# Side-chain replacements in a minibinder against a CoA-binding domain-containing protein

The target was a CoA-binding domain-containing protein from Erysipelotrichales.

Target sequence: MNPKDILNKYYHFAVIGVSPNKEKFGYKIYQRLKERGYDTYGVSPLYDKVDNNLLYSSLEEIENPIDVVVFVTKKEHAYDYVDEMTGLGIHYAWMQPHTYDNELLEYMKSVGITPILACILVETS

Starting binder sequence: MSPEEREEYEKFREELRKLGFPPSMARYMFEGIISKEEYRERALRFRLRTRFGMTDEEIDAYLN

Structure prediction before any mutation:
Amino acid sequence: MNPKDILNKYYHFAVIGVSPNKEKFGYKIYQRLKERGYDTYGVSPLYDKVDNNLLYSSLEEIENPIDVVVFVTKKEHAYDYVDEMTGLGIHYAWMQPHTYDNELLEYMKSVGITPILACILVETS
Amino acid sequence: MSPEEREEYEKFREELRKLGFPPSMARYMFEGIISKEEYRERALRFRLRTRFGMTDEEIDAYLN
């Protein structure tokens, strides 16, 4: 399924790597999804809020349904989130540029997660 | 990560799991980005906000 099909079919998104720094892609991607009307939940290990929106410390804290997890983190931090996704039954990982290598993508596929290799900002421009 | 570092990380992950931390926190704690104490306070404040409807001022008063 291509990136546009994912954005047309699904509406519940979690963003890993949200930052209150407006210069960071984690901020821009979080805000872009909210601006486009997606039900968007932000996840950060460090920050508890962004623009008065509550941030989550983990995917498990989000009690609402999630269709797609967007990764805006280092590839080394993705593995543990992938493990959370399998436990929660979330099957789509949207991988922003520079967030993955072949080893990570092979791991995702081996545990039933479909990676989408695209940029939210490009696909929603 | 070296093989020795990988083995240490996996033992650390299992220890955190036994203590009830979410899987996604393990790498951040291993790297020193957040401490167990910092995470526990954040998690408690999150529950007080979301489950009990407390304001930040109420949480500060309750915990301090």

Nothing here was measured; all structures and effects on binding were predicted by computation.

1. In this binder, replacing Met29 with Ile and Glu41 with Arg did not appreciably alter predicted binding. Neither position made steady contact with the target before or after, which probably explained the tolerance. The starting design remained the parent sequence, the best so far and the basis for the next variant.

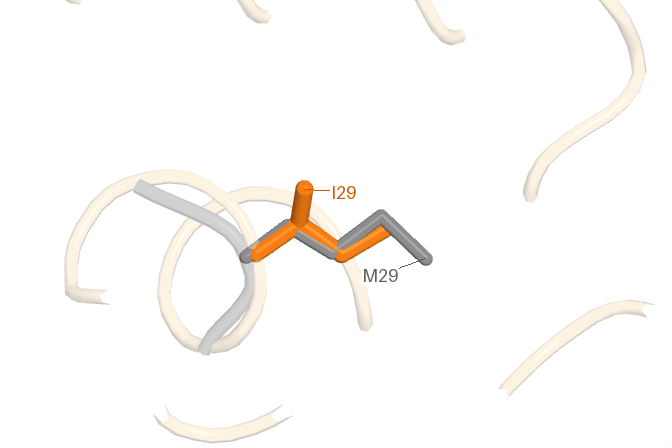
Met29 to Ile, with no target residue near enough to draw; close-ups show the old side chain in gray, the new in orange and any target residues in blue. In every panel, a dashed line is a polar contact in that particular model; the text goes by what most predictions agree on, which may be fewer bonds.

2. Tyr39 to Gln was, by the prediction, a loss for binding. In helix 3, the tyrosine had rested against target Ser57, which glutamine only grazed. Binder Pro22 and Pro23 also lost their packing on target Ser58 and Glu84, suggesting that the ring helped seat the binder. Tyr39 was kept.

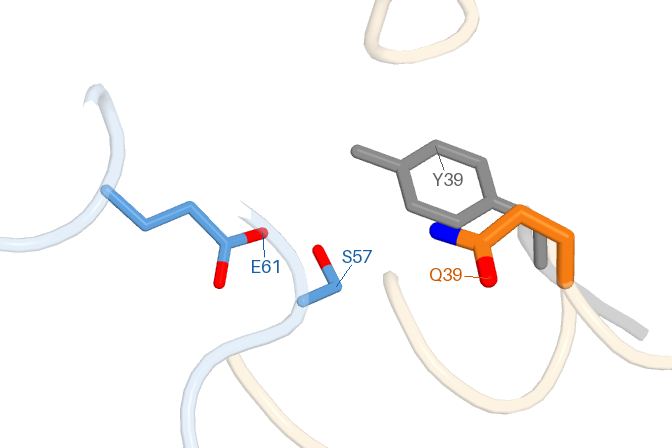
Tyr39 to Gln, with target Ser57 and Glu61.

3. Here Pro23 to Lys greatly raised predicted binding. Proline, at the start of helix 2, had packed only against target Glu84, whereas lysine lay against both Asp83 and Glu84 and hydrogen-bonded to Glu84 through its backbone. Binder Ser24 gained a similar backbone bond, and Tyr39 a hydrogen bond to target Glu61, although Phe46 lost contact with that glutamate. Lysine supplies the backbone NH that proline lacks, along with a positive charge, and both plausibly suited this acidic patch. This variant became the parent sequence.

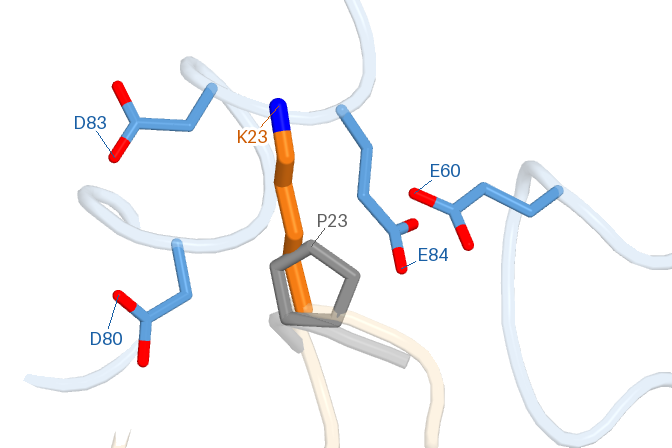
Pro23 to Lys, with target Glu60, Asp80, Asp83 and Glu84.

4. The Lys23 to Ser variant, modelled in complex with the target, was seemingly a much weaker binder. Serine only brushed target Asp80 and Glu84. The backbone bonds from binder positions 23 and 24 to Glu84 disappeared, as did the bond from Tyr39 to target Glu61. Since serine also has a backbone NH, removing proline was apparently not enough, and the lysine side chain itself seemed to matter. Lys23 stayed.

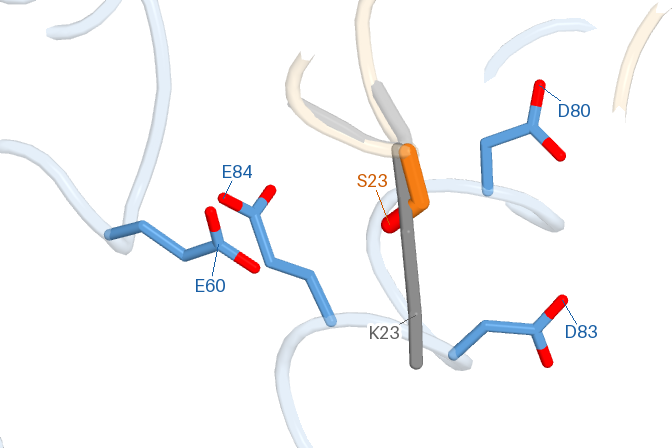
Lys23 to Ser, with target Glu60, Asp80, Asp83 and Glu84.

5. In this binder, Glu31 to Phe sharply reduced predicted binding. The helix 2 glutamate had hydrogen-bonded to target His77, while phenylalanine found no lasting contact. The histidine appeared to need a polar partner here, a role the phenyl ring could not fill. Glu31 was retained.

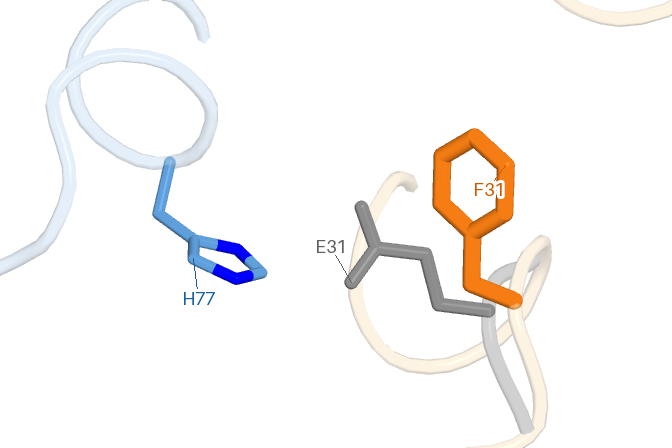
Glu31 to Phe, with target His77.

6. Phe46 to Lys came out as a large loss for predicted binding. The helix 3 ring had packed against target Tyr56. Lysine instead touched target Leu54, hydrogen-bonded to Ser57 and the Leu55 backbone, and formed a salt bridge with Glu61. Meanwhile, binder Lys23, Tyr39 and Arg42 lost hydrogen bonds to target Glu84, Glu61 and Ser44, respectively. The new polar contacts, which compete with water, probably could not repay these losses and the missing aromatic packing. Phe46 stayed.

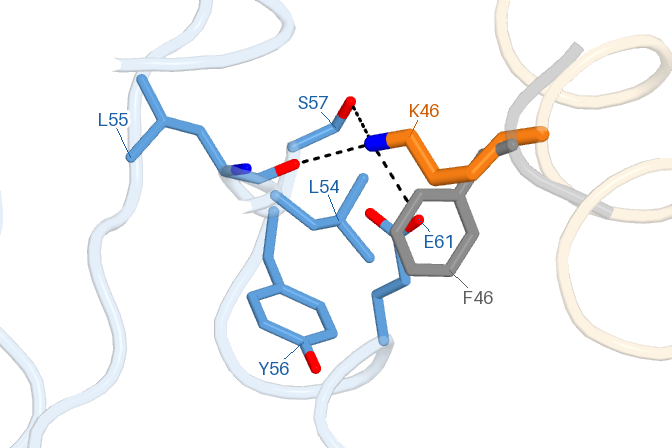
Phe46 to Lys, with target Leu54, Leu55, Tyr56, Ser57 and Glu61.

7. Here Ala26 to Tyr together with Phe46 to Arg greatly lowered predicted binding. In the parent sequence, Ala26 in helix 2 had grazed target Asp80 and Phe46 had lain against target Tyr56, but the variant could not be placed reliably on the target. Crowding at position 26 or loss of the ring at 46 might have been responsible. Neither replacement was kept.

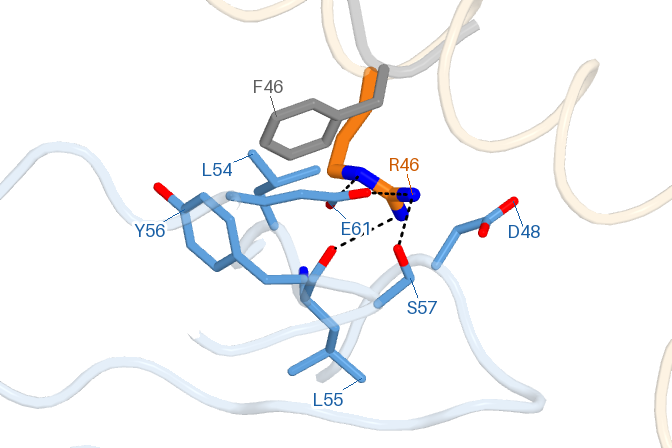
Phe46 to Arg, with target Asp48, Leu54, Leu55, Tyr56, Ser57 and Glu61.

8. The Tyr28 to His variant was modelled as a much weaker binder. From helix 2, tyrosine had nestled against target Pro45, His77 and Tyr81 and hydrogen-bonded to Tyr81. Histidine kept Pro45 and His77 but lost Tyr81, presumably because its smaller ring fell short. The hydrogen bonds from binder Lys23 to target Glu84 and from Tyr39 to target Glu61 also went. Tyr28 was retained.

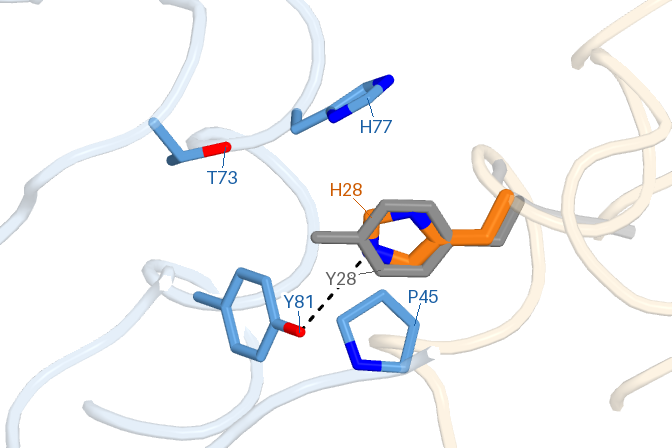
Tyr28 to His, with target Pro45, Thr73, His77 and Tyr81.

9. In this binder, Ser24 to Ala with Phe46 to Lys strongly reduced predicted binding. Ser24 had bonded to target Glu84 through both its hydroxyl and its backbone, while alanine merely packed against target Ser58 and Tyr81. Lys46 again exchanged target Tyr56 for Leu54, Leu55 and Glu61. Because Phe46 to Lys had been very costly alone, the share due to alanine was unclear. Both replacements were dropped.

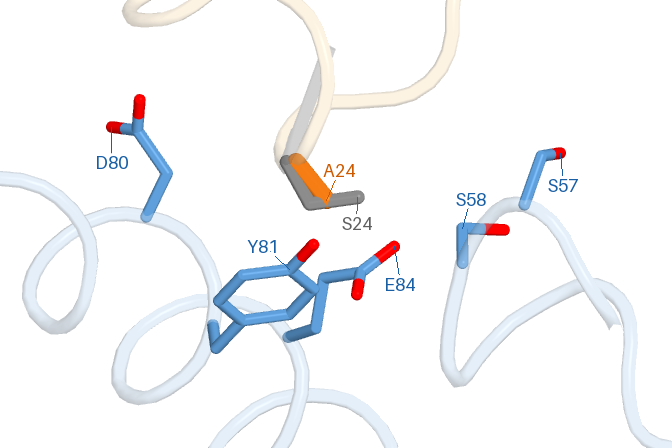
Ser24 to Ala, with target Ser57, Ser58, Asp80, Tyr81 and Glu84.

10. Met29 to Ile with Lys36 to Pro was a gain for predicted binding. Neither position, in helices 2 and 3 respectively, held a steady target contact before or after. Elsewhere, binder Arg17 and Arg42 gained salt bridges to target Glu60 and Asp48, while Arg27 lost its bond to the backbone of target Glu76. An indirect effect on how the helices sat was possible, but neither replacement could be credited alone. Both entered the parent sequence.

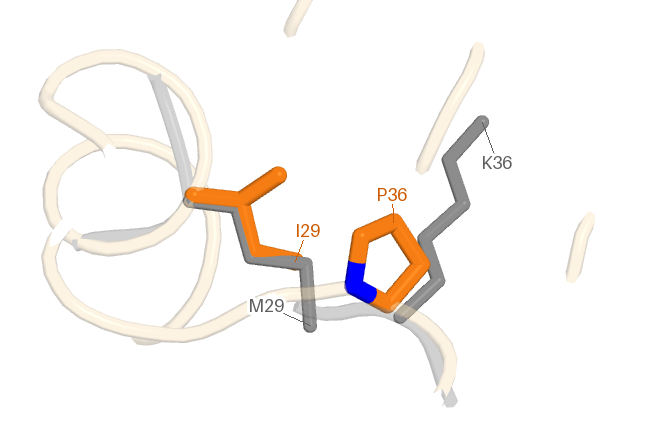
Met29 to Ile and Lys36 to Pro, with no target residue near enough to draw.

11. Here Lys18 to Glu with Pro36 to Lys kept predicted binding about steady. Position 18 in helix 1 and position 36 had no lasting target contact in either design. Pro36 therefore seemed dispensable, unless Glu18 compensated for its removal. The parent sequence kept Lys18 and Pro36.

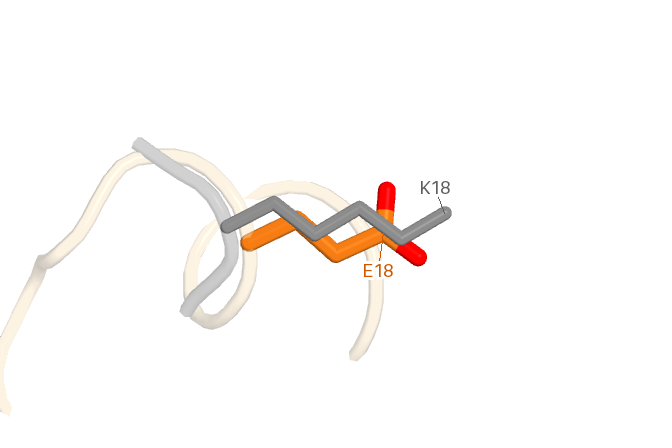
Lys18 to Glu, with no target residue near enough to draw.

12. The Arg42 to Gln variant, modelled with the target, was seemingly a weaker binder. From helix 3, arginine had hydrogen-bonded to the target backbone at Ser44, Pro45, Tyr47, Leu55 and Tyr56, paired with Asp48 and packed against Ser57. Glutamine kept only the bond to Pro45. These loops seemed to suit the long reach and multiple hydrogen-bond donors of arginine, which was retained.

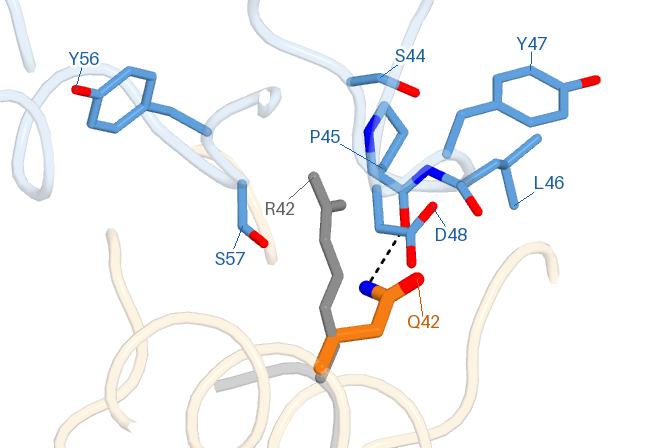
Arg42 to Gln, with target Ser44 through Asp48, Tyr56 and Ser57.

13. In this binder, Lys23 to Asn with Tyr39 to Glu greatly reduced predicted binding. Lys23 had engaged target Asp83 and Glu84, and Tyr39 target Ser57 and Glu61, but no trustworthy bound arrangement emerged for the variant. Removing a positive charge and adding a negative one, both beside acidic residues, could each have contributed. Neither replacement was carried forward.

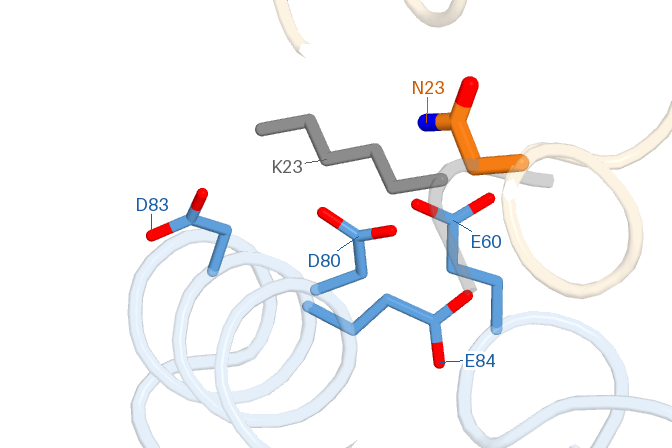
Lys23 to Asn, overlaid on the pose of the parent sequence, with target Glu60, Asp80, Asp83 and Glu84.

14. Arg13 to Glu amounted to a large loss in computed binding. The helix 1 arginine had formed salt bridges with target Asp80 and Asp83, and glutamate put a negative charge beside them, probably turning attraction into repulsion. Binder Ser24, Arg27 and Tyr39 also lost contacts. Arg13 stayed.

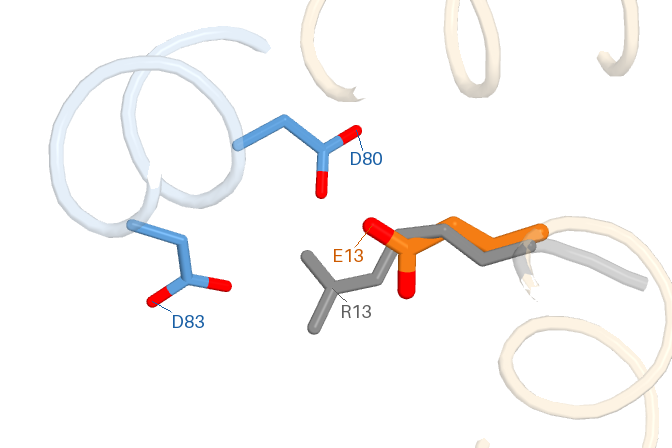
Arg13 to Glu, with target Asp80 and Asp83.

15. Here Glu10 to Leu raised predicted binding. Neither side chain at this helix 1 position made steady target contact, so the effect was presumably indirect. Binder Lys23 gained a salt bridge to target Glu60 as Arg17 lost its own, and Arg13 and Glu31 gained packing on target Asp83 and His77. Binder Ser24 lost its packing on target Glu84, and Arg27 a backbone bond to target Asp80. Less negative charge near an acidic surface, or a steadier helix, might have helped. Leu10 joined the parent sequence.

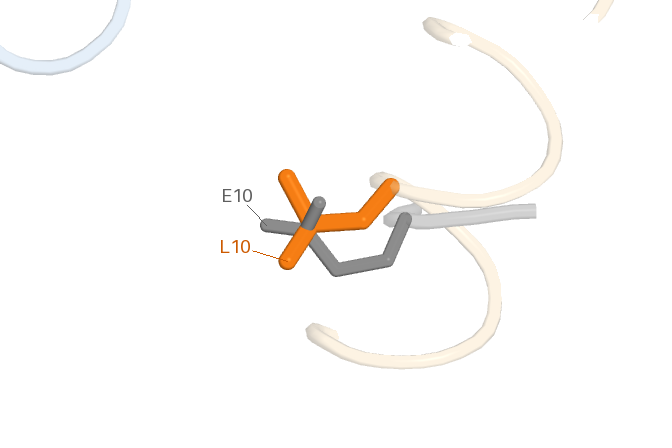
Glu10 to Leu, with no target residue near enough to draw.

16. The Arg42 to His variant appeared, in the modelled complex, to be a far weaker binder. Histidine made none of arginine's bonds to the target backbone and only skimmed target Asp48. Binder Lys23 also lost target Glu60, and Phe46 lost target Leu54. Like glutamine, the mostly neutral histidine was probably too short to bridge the loops. Arg42 was kept.

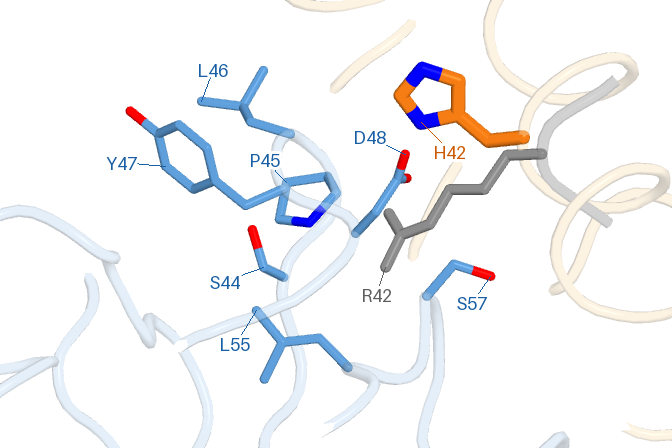
Arg42 to His, with target Ser44 through Asp48, Leu55 and Ser57.

17. In this binder, Ser24 to Phe severely reduced predicted binding. Serine had fitted against target Tyr81 while hydrogen-bonding to Glu84, whereas the variant had no dependable placement on the target. A bulky ring without a hydroxyl was likely a poor match for so close an approach. Ser24 stayed.

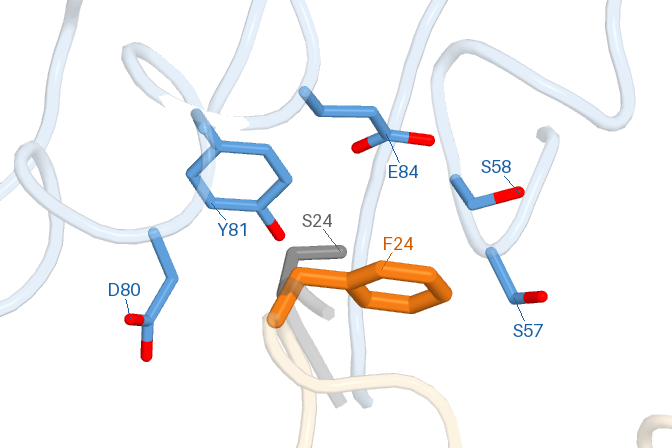
Ser24 to Phe, with target Ser57, Ser58, Asp80, Tyr81 and Glu84.

18. Tyr28 to Leu was predicted to be a large loss for binding. Leucine still touched target Pro45 but gave up His77 and Tyr81, including the hydrogen bond, and binder Glu31 no longer packed against His77. Together with the histidine variant at this position, this suggested that the site needed tyrosine's full reach, and perhaps its hydroxyl. Tyr28 was retained.

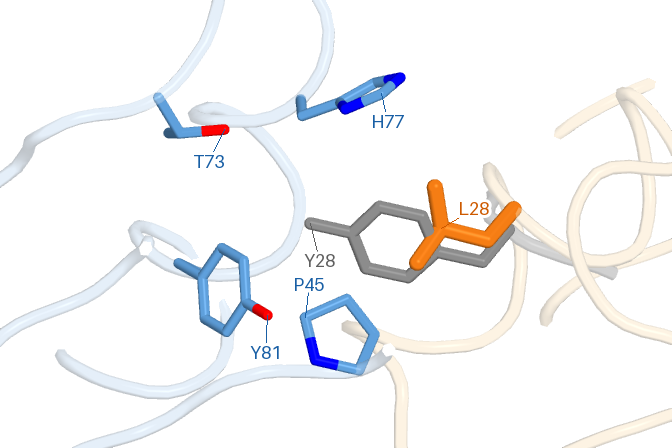
Tyr28 to Leu, with target Pro45, Thr73, His77 and Tyr81.

19. Here Lys23 to Ala with Asp56 to Glu lowered predicted binding. Alanine kept the backbone bond to target Glu84 but lost lysine's packing and its salt bridge with target Glu60. In helix 4, the longer Glu56 did not preserve aspartate's salt bridge with target Lys49. Binder Tyr39 also lost its contacts, and new salt bridges from binder Arg27 and Arg42 to target Asp80 and Asp48 apparently did not compensate. The effects of the replacements could not be separated, and neither was kept.

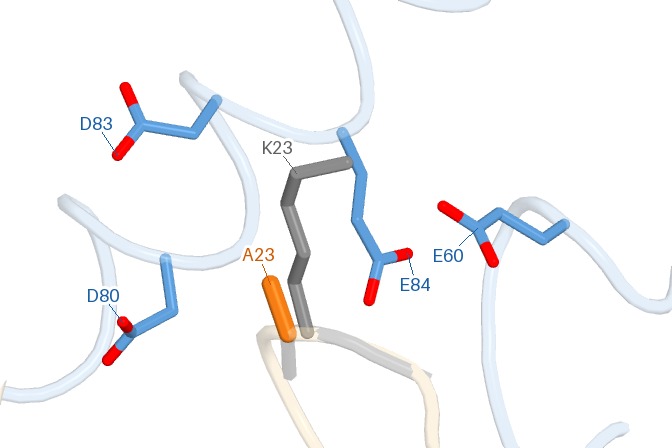
Lys23 to Ala, with target Glu60, Asp80, Asp83 and Glu84.

The best design overall was variant 15, which carried Glu10 to Leu, Pro23 to Lys, Met29 to Ile and Lys36 to Pro. It was predicted to bind far better than the starting design, and its interface was modelled with confidence.

Final binder sequence: MSPEEREEYLKFREELRKLGFPKSMARYIFEGIISPEEYRERALRFRLRTRFGMTDEEIDAYLN

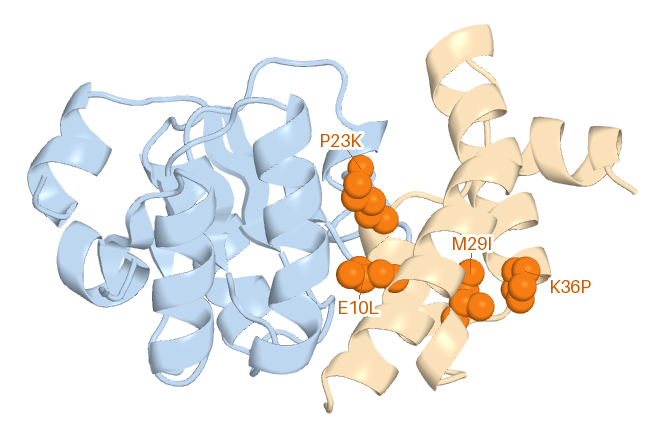
The final complex, with the target in pale blue, the binder in pale orange and side chains that differ from the start as orange spheres.

Against the target's acidic helix, the predictions favored positive charge on the binder: Arg13 facing target Asp80 and Asp83, and Lys23 lying along Asp83 and Glu84 within reach of Glu60. Beside these they favored a small, polar Ser24 at target Glu84, the full Tyr28 side chain among target Pro45, His77 and Tyr81, and Glu31 as a hydrogen-bond partner for His77. Against the target's loops, they favored Arg42 for bonding to the backbone, flanked by aromatic Tyr39 at target Ser57 and Glu61 and Phe46 at target Leu54 and Tyr56. Binder Arg49, Arg51 and Asp56 added salt bridges to target Asp48, Glu63 and Lys49, though none was tested alone.

The predictions disfavored negative charge at binder position 13, proline or short side chains at 23, bulk at 24, smaller residues at 28, 39 or 42, a nonpolar ring at 31 and positive charge at 46, even when it made new polar contacts. Positions without steady target contact, such as 10, 29 and 36, tolerated replacement and offered room for indirect gains in predicted binding.